# Reading a Nanobody Interface, One Swap at a Time

The target is an NTP-binding protein from Gammaproteobacteria, and the sequence shown may be only one domain of it. The binder is a nanobody: a single antibody domain that meets its target mainly through three loops, CDR1, CDR2 and CDR3. Residues are numbered sequentially along each chain as shown.

Target sequence: MNGQFRAFEVRRNDPQTIAVVGDIDVHSVLLARREGEALLCEMEKACEVDLIDLGQAGSVVMSMLLCWMRLANAKSVELSIVNAPQRFSELCRASGLDRVLFGKRR

Starting nanobody: QVQLQESGGGLVQPGGSLRLSCAASGSIYRILRSGWYRQTPGNQRELVATINSEGRLDYADSLKGRFTISRENAENTVYLQMNSLKPEDTAIYYCKYVIIDTLGNTRLYWGQGTQVTVSS

Modelled complex:
């Protein structure tokens, strides 16, 4: 496997942060999802998913994040999605998923 | 829009104590989680302690009992009391905040780091 030609990266930035970097589409989302799940399985208590460097992303990325949230919930890990780019946040809102993915302002 | 101000580090002898502080300022609506991590050269950052919006405390197992995280009501400041310091506690300590800003966006901020050195 040669990861040098992938358009995305899913990596641990620190013990409680998963960074999602680059472009994820229908052809790469399954691999990205599995890599994030592997990292999440090693985490306890809390995890931030940092999207500061997320590139092109559509509905499949929303689906991936929902899968990670389900896994985190099953493990009693508090998962928060942080630094989402405006374009992605707006896509999530248009899809009715902003409250599920980002929580509510209170 | 959010700035972190860390303080309290420095040089201390083994067995001594230090209190780190990290104040967050700017366009903050709500703090979801805050705390400290530490890092030595060549190693990954490791958890020290965090506190969430509901008051749940998480500590690295090896540090529980010596280190205490707390926060001040209404000041957006988190503190780390470090007692019985050992040379192995020497590291750069980074504060971290996860917040909801006044526009409703969830953001993650890191401090620039504070050196703690425990040396005889």
């Amino acid at each position: 496997m040669n990861g040098q030609f992938r358009a995305f990266e899913v990596r641990r930035n620190d013990p409680q942060t998963i960074a999602v970097v680059g472009d994820i589409d229908v052809h790469s989302v399954l691999l990205a999802r599995r890599e994030g799940e592997a990292l999440l399985c090693e985490m306890e208590k809390a995890c931030e998913v940092d999207l500061i460097d997320l590139g092109q992303a559509g509905s499949v990325v929303m689906s991936m994040l929902l899968c990670w949230m389900r896994l985190a919930n099953a493990k009693s890990v508090e998962l928060s999605i942080v630094n989402a780019p405006q374009r992605f946040s707006e896509l999530c809102r248009a899809s009715g998923l902003d409250r599920v993915l980002f929580g509510k302002r209170r | 829009q959010v700035q972190l101000q860390e303080s309290g580090g420095g040089l201390v002898q083994p067995g001594g104590s230090l209190r780190l502080s990290c104040a967050a300022s700017g366009s903050i609506y709500r703090i979801l989680r805050s705390g400290w991590y530490r890092q030595t050269p060549g190693n990954q950052r490791e958890l020290v302690a965090t506190i969430n919006s509901e008051g749940r405390l998480d500590y690295a197992d090896s540090l529980k009992g010596r280190f205490t995280i707390s926060r001040e009501n209404a000041e957006n400041t988190v503190y780390l009391q470090m007692n019985s310091l050992k040379p192995e506690d020497t590291a750069i300590y980074y504060c971290k905040y996860v917040i909801i800003d006044t526009l409703g966006n969830t953001r993650l901020y890191w401090g620039q780091g504070t050196q703690v050195t425990v040396s005889s």

The site on the target combines strands (D14, T17, A46, E48, E78, S80, I81, V82) with loops (P15, Q16, E44, K45, S76, N83). It is rich in acids, with K45 as a basic exception and V82 among its greasy residues.

In the starting design, binder residues R33 (CDR1) and K96 (CDR3) both form salt bridges with target E48, and K96 also pairs with D14. D58 in CDR2 pairs with K45. Further along CDR3, V98, T106 and L108 lie against the strand residues E48 and V82, while N52 in CDR2 hydrogen-bonds to E78. Framework residues Y37, R45 and W110 border P15, Q16 and D14.

No experiment stands behind any of this: structures and binding outcomes alike are computational predictions. Each variant below is compared with the current lead, which at first is the starting design.

## CDR3 and the edge of CDR2

The first variant carries K96->Y, in CDR3. Its affinity probably sinks far below the current lead's, so the lead stays as it is. K96 makes salt bridges with target D14 and E48 and a hydrogen bond to T17; Y96 only grazes E48. Nearby, Y37 loses its bond to Q16, D58 its salt bridge with K45, and W110 its contact with D14. New contacts from N52, R56 and D61 don't make up for this in the prediction. A likely reason is that tyrosine has no positive charge to offer two acids.

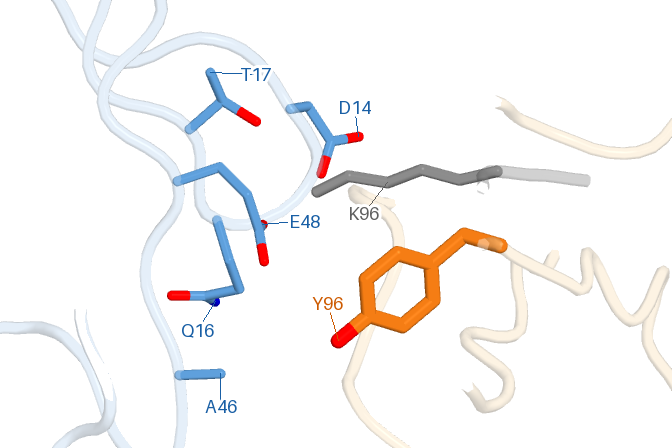
K96->Y in close-up, with the old side chain in gray, the new one in orange and target residues D14, Q16, T17, A46 and E48 in blue. Here and below, any dashes link polar atoms that lie close in one sampled model; only those that persist from model to model count as bonds in the text.

The next variant is T106->W, near the far end of CDR3. After this swap, the binder is expected to show a large loss in affinity relative to the current lead, which is kept. T106 rests against target V82 and shares a backbone-to-backbone hydrogen bond with N83. With W106, the model finds no placement it trusts, so there are no new contacts to read. Tryptophan is much bulkier than threonine, and the space beside V82 may not admit it.

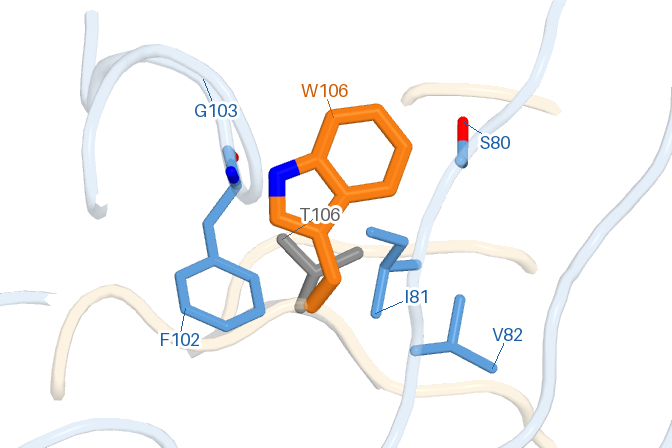
T106->W, laid onto the earlier design's pose, near target residues S80, I81, V82, F102 and G103.

R56->W moves to CDR2. According to the prediction, this variant binds the target far worse than the current lead, and it is set aside. R56 has only light contact with target K45 and E78, and W56 yields no reliable pose. The old contacts are too slight to explain so large a drop, though the swap does remove a positive charge near the acidic E78.

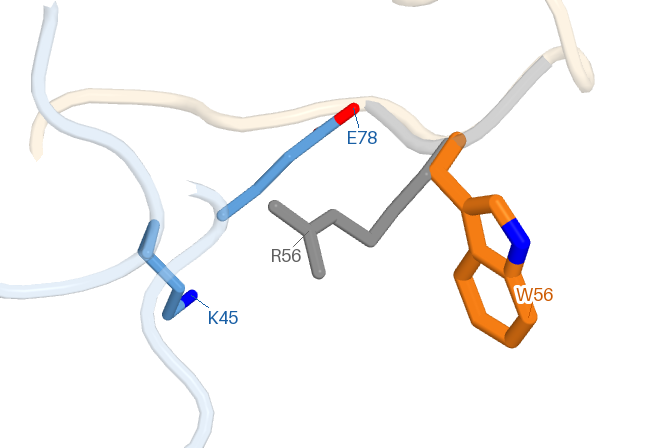
R56->W, laid onto the earlier design's pose, near target residues K45 and E78.

V98->H returns to the middle of CDR3. For this variant, we'd expect binding to be much weaker than the current lead's, so the lead is unchanged. V98 is a small, greasy side chain resting against target E48. H98 comes without a dependable pose. Histidine is larger than valine, and a tight fit here may be what suffers.

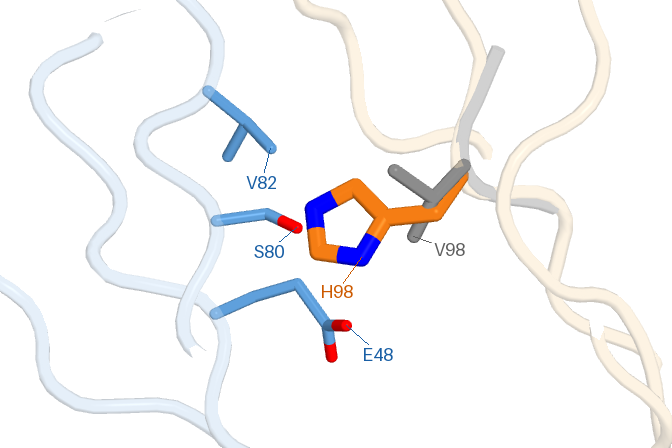
V98->H, laid onto the earlier design's pose, near target residues E48, S80 and V82.

## CDR1 and the loops beside it

R33->L sits in CDR1. Taken on its own, this swap appears, in the prediction, to disfavor binding strongly, and it is not carried forward. R33 does three jobs: it hydrogen-bonds to target Q16, lies against A46 and forms a salt bridge with E48. L33 leaves the model without a pose it can stand behind. Leucine is greasy and uncharged, so it can't replace the salt bridge, which probably matters here.

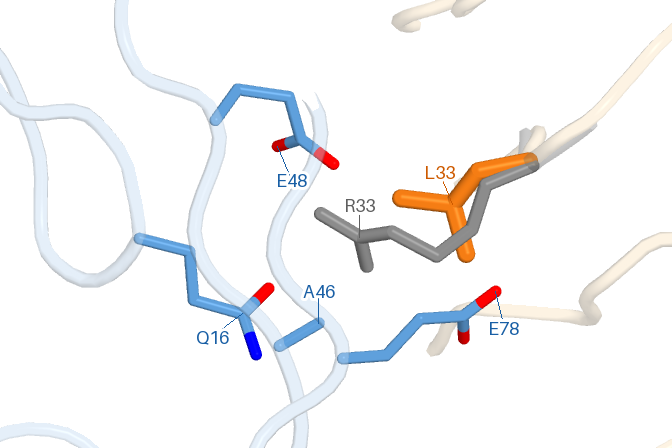
R33->L, laid onto the earlier design's pose, near target residues Q16, A46, E48 and E78.

The next variant joins Y29->D in CDR1 to D58->M in CDR2. Its affinity probably sinks below the current lead's, and the lead stands. Y29 touches target R106, while D29 has no lasting contact. D58 both leans on K45 and pairs with its charge; M58 keeps the first contact but, being uncharged, can't keep the second. That lost pairing may contribute, but the two swaps were made together and can't be judged separately.

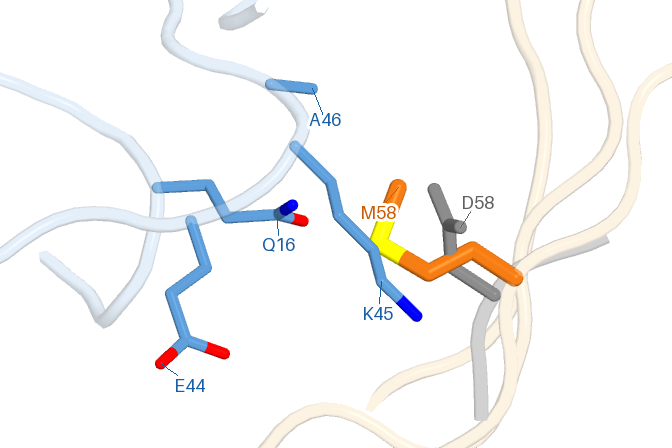
D58->M, from the variant that also carries Y29->D, near target residues Q16, E44, K45 and A46.

V98->W puts the largest natural side chain where V98 meets target E48. After this swap, the binder is expected to show a large loss in affinity relative to the current lead, which remains in place. W98, like H98, gives no trustworthy pose. Both replacements are larger than valine, which again suggests limited room.

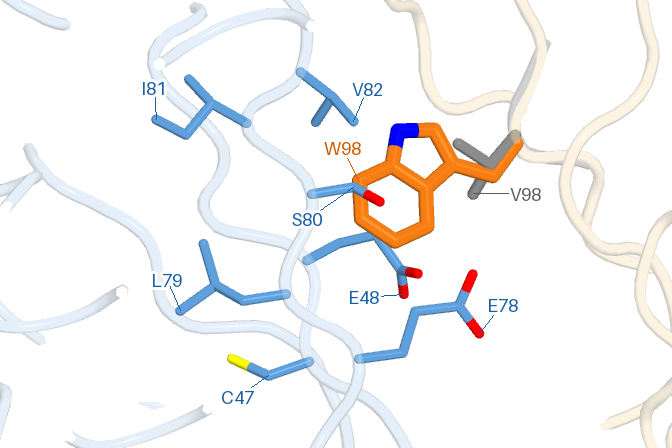
V98->W, laid onto the earlier design's pose, near target residues C47, E48, E78, L79, S80, I81 and V82.

I31->V trims a CDR1 side chain slightly. According to the prediction, this variant binds the target better than the current lead, so it becomes the new lead. Neither I31 nor V31 has a steady contact with the target, and the contacts therefore don't explain the gain.

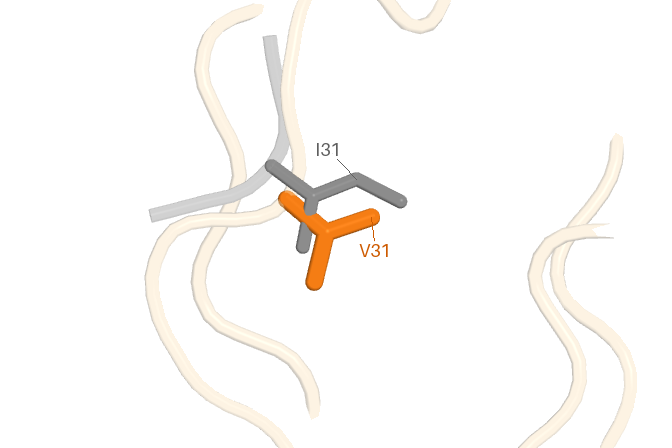
I31->V in close-up, with no target residue close enough to be drawn.

## The CDR3 tip and CDR2

N105->Y changes the CDR3 residue just before T106. For this variant, we'd expect binding to be weaker than the current lead's, and it is dropped. N105 has no steady contact with the target; Y105 brushes Q86 and S89. The extra touches evidently don't help in the prediction, but the contacts don't show why the result is worse.

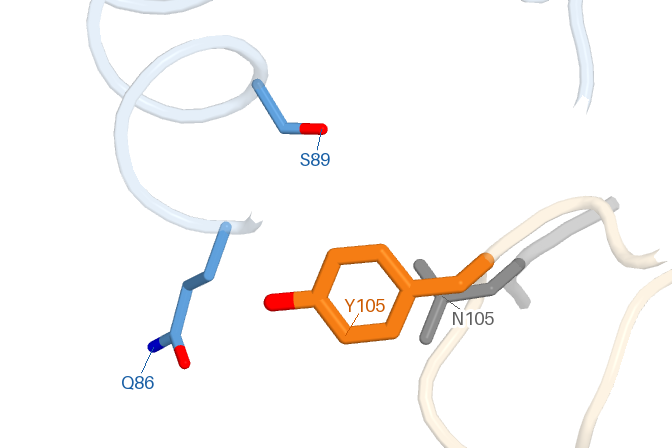
N105->Y in close-up, near target residues Q86 and S89.

The next variant pairs D58->E in CDR2 with D101->N in CDR3. Taken together, the two swaps appear, in the prediction, to favor binding, and both are carried into the new lead. In the lead they replace, D58 rests against target K45. E58 keeps that contact and adds a hydrogen bond to Q16, though it also comes near E44, another acid. Glutamate is longer than aspartate with the same charge, which may help it reach Q16. Residue 101 has no steady contact before or after, and its share of the gain is unknown.

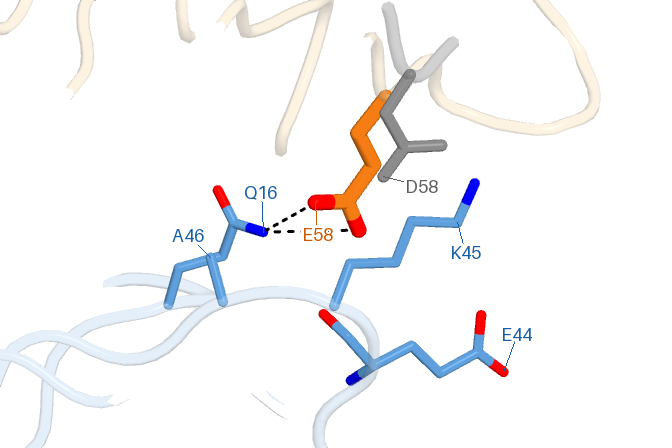
D58->E, from the variant that also carries D101->N, near target residues Q16, E44, K45 and A46.

T106->W is tried again, now on the updated lead. Its affinity probably sinks far below the current lead's, and the lead is retained. T106 still borders target V82 and shares its backbone bond with N83, and W106 still lacks a believable pose. The changed background doesn't rescue the swap, which is consistent with tryptophan being too large here.

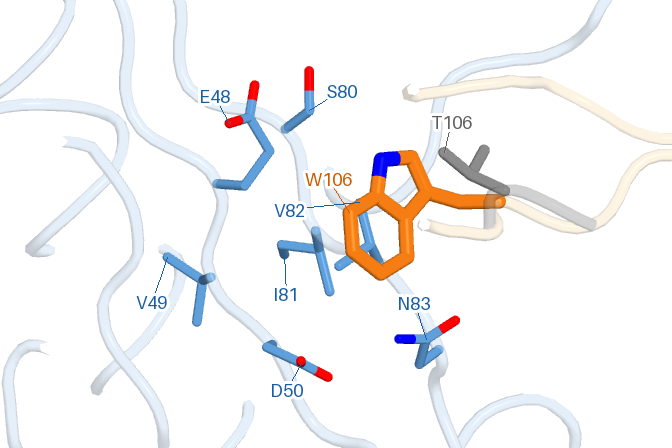
T106->W, laid onto the earlier design's pose, near target residues E48, V49, D50, S80, I81, V82 and N83.

Y29->V in CDR1 comes together with L57->P in CDR2. After these swaps, the binder is expected to show a loss in affinity relative to the current lead, so neither is kept. Residue 29 no longer has a steady target contact in the lead, and V29 has none either. L57 lightly touches K45, and P57 gives that up. N52, also in CDR2, loses its hydrogen bond to E78, which may account for part of the drop. The pair doesn't reveal which swap is responsible.

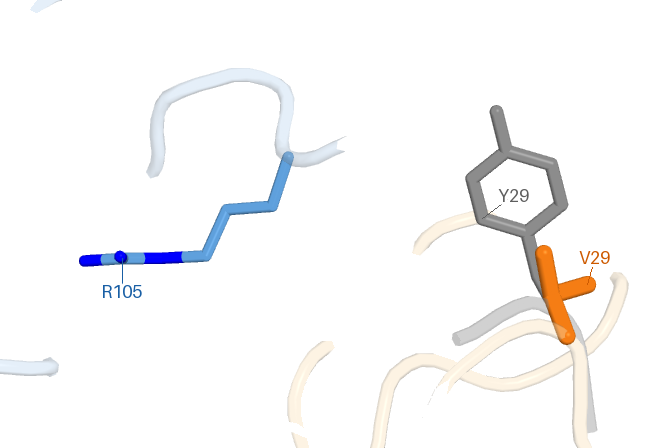
Y29->V, from the variant that also carries L57->P, near target residue R105.

## Charge, bulk and backbone across the loops

K96->R + V98->Y changes two CDR3 contact residues at once. According to the prediction, this variant binds the target far worse than the current lead, which is left alone. K96 holds D14, E48 and T17, and V98 rests on E48; neither R96 nor Y98 can be placed with confidence. Arginine keeps the positive charge, so tyrosine's bulk at position 98 is one plausible culprit, but the variant can't separate the two.

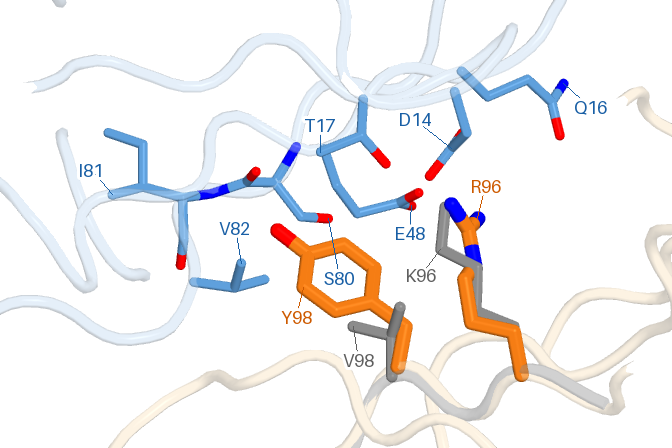
K96->R + V98->Y, laid onto the earlier design's pose, near target residues D14, Q16, T17, E48, S80, I81 and V82.

Y29->W + T106->W places a tryptophan in CDR1 and another in CDR3. For this variant, we'd expect binding to be much weaker than the current lead's, and the lead holds. Residue 29 starts with no steady contact, while T106 touches V82 and bonds to N83 through its backbone. Neither tryptophan has a reliable placement. Since T106->W alone is predicted to be just as damaging, this says little about Y29->W.

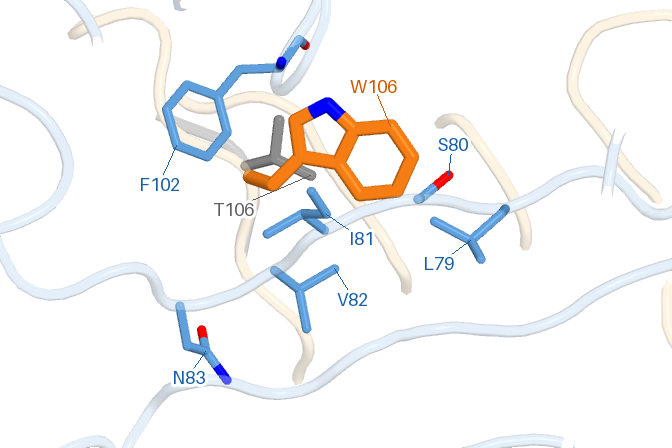
T106->W, from the variant that also carries Y29->W, laid onto the earlier design's pose near target residues L79, S80, I81, V82, N83 and F102.

L108->P falls near the end of CDR3. Taken on its own, this swap appears, in the prediction, to disfavor binding strongly, and it goes no further. L108 covers target E48 and V82 with its side chain, and its backbone hydrogen-bonds to N83. P108 has no pose worth trusting. Proline's smaller side chain probably covers the greasy V82 less well.

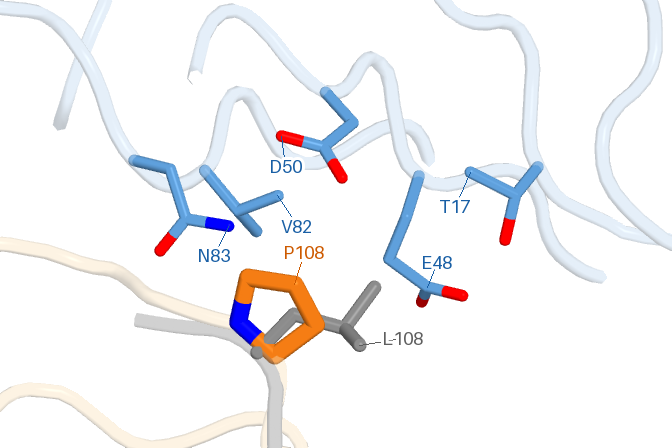
L108->P, laid onto the earlier design's pose, near target residues T17, E48, D50, V82 and N83.

I100->T exchanges a greasy CDR3 side chain for a smaller, more polar one. The variant's affinity probably rises above the current lead's, and T100 is carried forward. Neither residue has a steady contact with the target, so the interface offers no explanation.

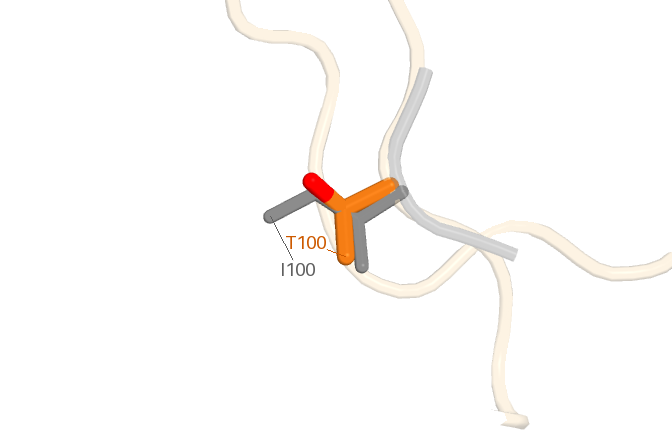
I100->T in close-up, with no target residue close enough to be drawn.

R33->S revisits the CDR1 arginine. After this swap, the binder is expected to show a large loss in affinity relative to the current lead, which is unchanged. R33 bonds to Q16, lies on A46 and pairs with E48; S33 has no steady contact at all. K96 also loses its salt bridge with D14 and its bond to T17. Serine is small and uncharged, so it probably can't do arginine's work.

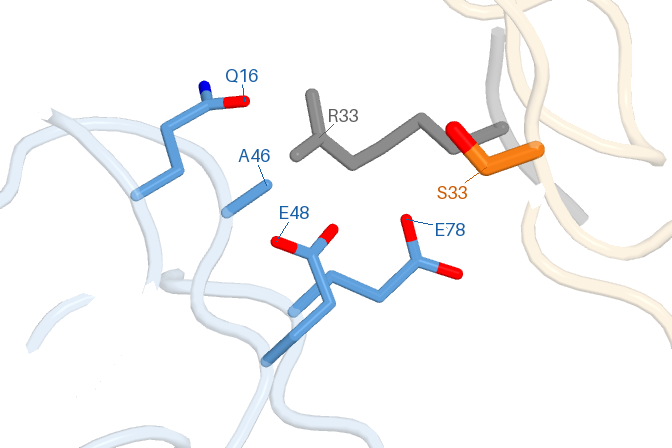
R33->S in close-up, near target residues Q16, A46, E48 and E78.

L57->F + T106->I combines a CDR2 swap with one in CDR3. According to the prediction, this variant binds the target far worse than the current lead, and both swaps are discarded. In the lead, the backbone of L57 hydrogen-bonds to K45 and that of T106 to N83. Here the binder adopts a different pose: F57 has no steady contact, and I106 rests on F8, E9 and V21. Isoleucine is greasier than threonine, which may favor that other surface, but the pair leaves the cause open.

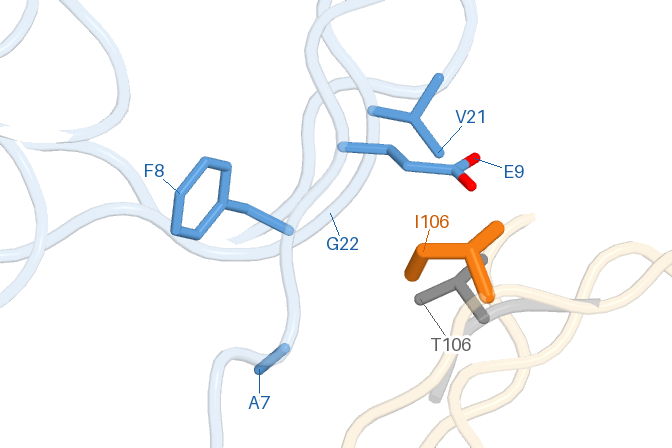
T106->I, from the variant that also carries L57->F, with the old binder laid onto the new pose near target residues A7, F8, E9, V21 and G22.

## The final design and what the target wants

The overall best is the variant that added I100->T. It differs from the start by I31->V, D58->E, D101->N and I100->T, and is predicted to bind far better than the starting design.

Final nanobody: QVQLQESGGGLVQPGGSLRLSCAASGSIYRVLRSGWYRQTPGNQRELVATINSEGRLEYADSLKGRFTISRENAENTVYLQMNSLKPEDTAIYYCKYVITNTLGNTRLYWGQGTQVTVSS

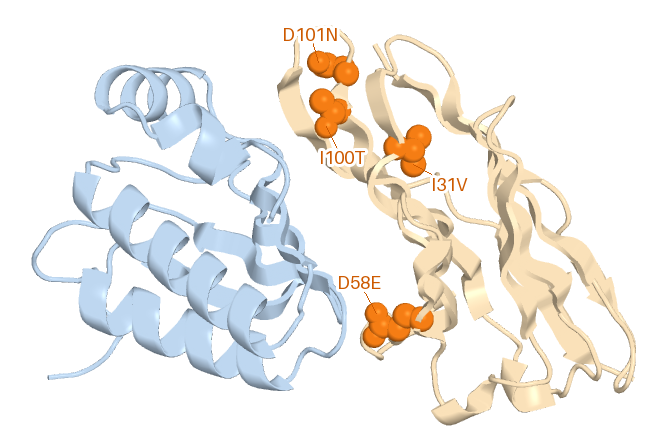
The whole final complex, with the target in pale blue, the binder in pale orange and the side chains that differ from the start as orange spheres.

The predictions favor a binder that answers this acidic site with positive charge. R33 reaches E48 and Q16, and neither leucine nor serine replaces it. K96 serves D14, E48 and T17; tyrosine fails there, while arginine remains untested by itself. Beside K45, position 58 seems to suit an acid: glutamate also reaches Q16, although its gain came alongside D101->N.

Along E48, V82 and N83, the predictions favor a close fit. Position 98 wants something compact like valine, since histidine and tryptophan each fare badly, as does tyrosine alongside K96->R. Position 106 wants threonine rather than tryptophan, with isoleucine doubtful because it was tried only with L57->F. Position 108 wants leucine, not proline. In CDR2, N52's bond to E78 and L57's backbone bond to K45 look worth preserving.

The swaps to avoid, then, are those that strip positive charge from R33 or K96, or force bulk into positions 98 and 106. Finally, I31->V and I100->T are predicted to help without touching the target, a reminder that contacts alone don't explain every gain.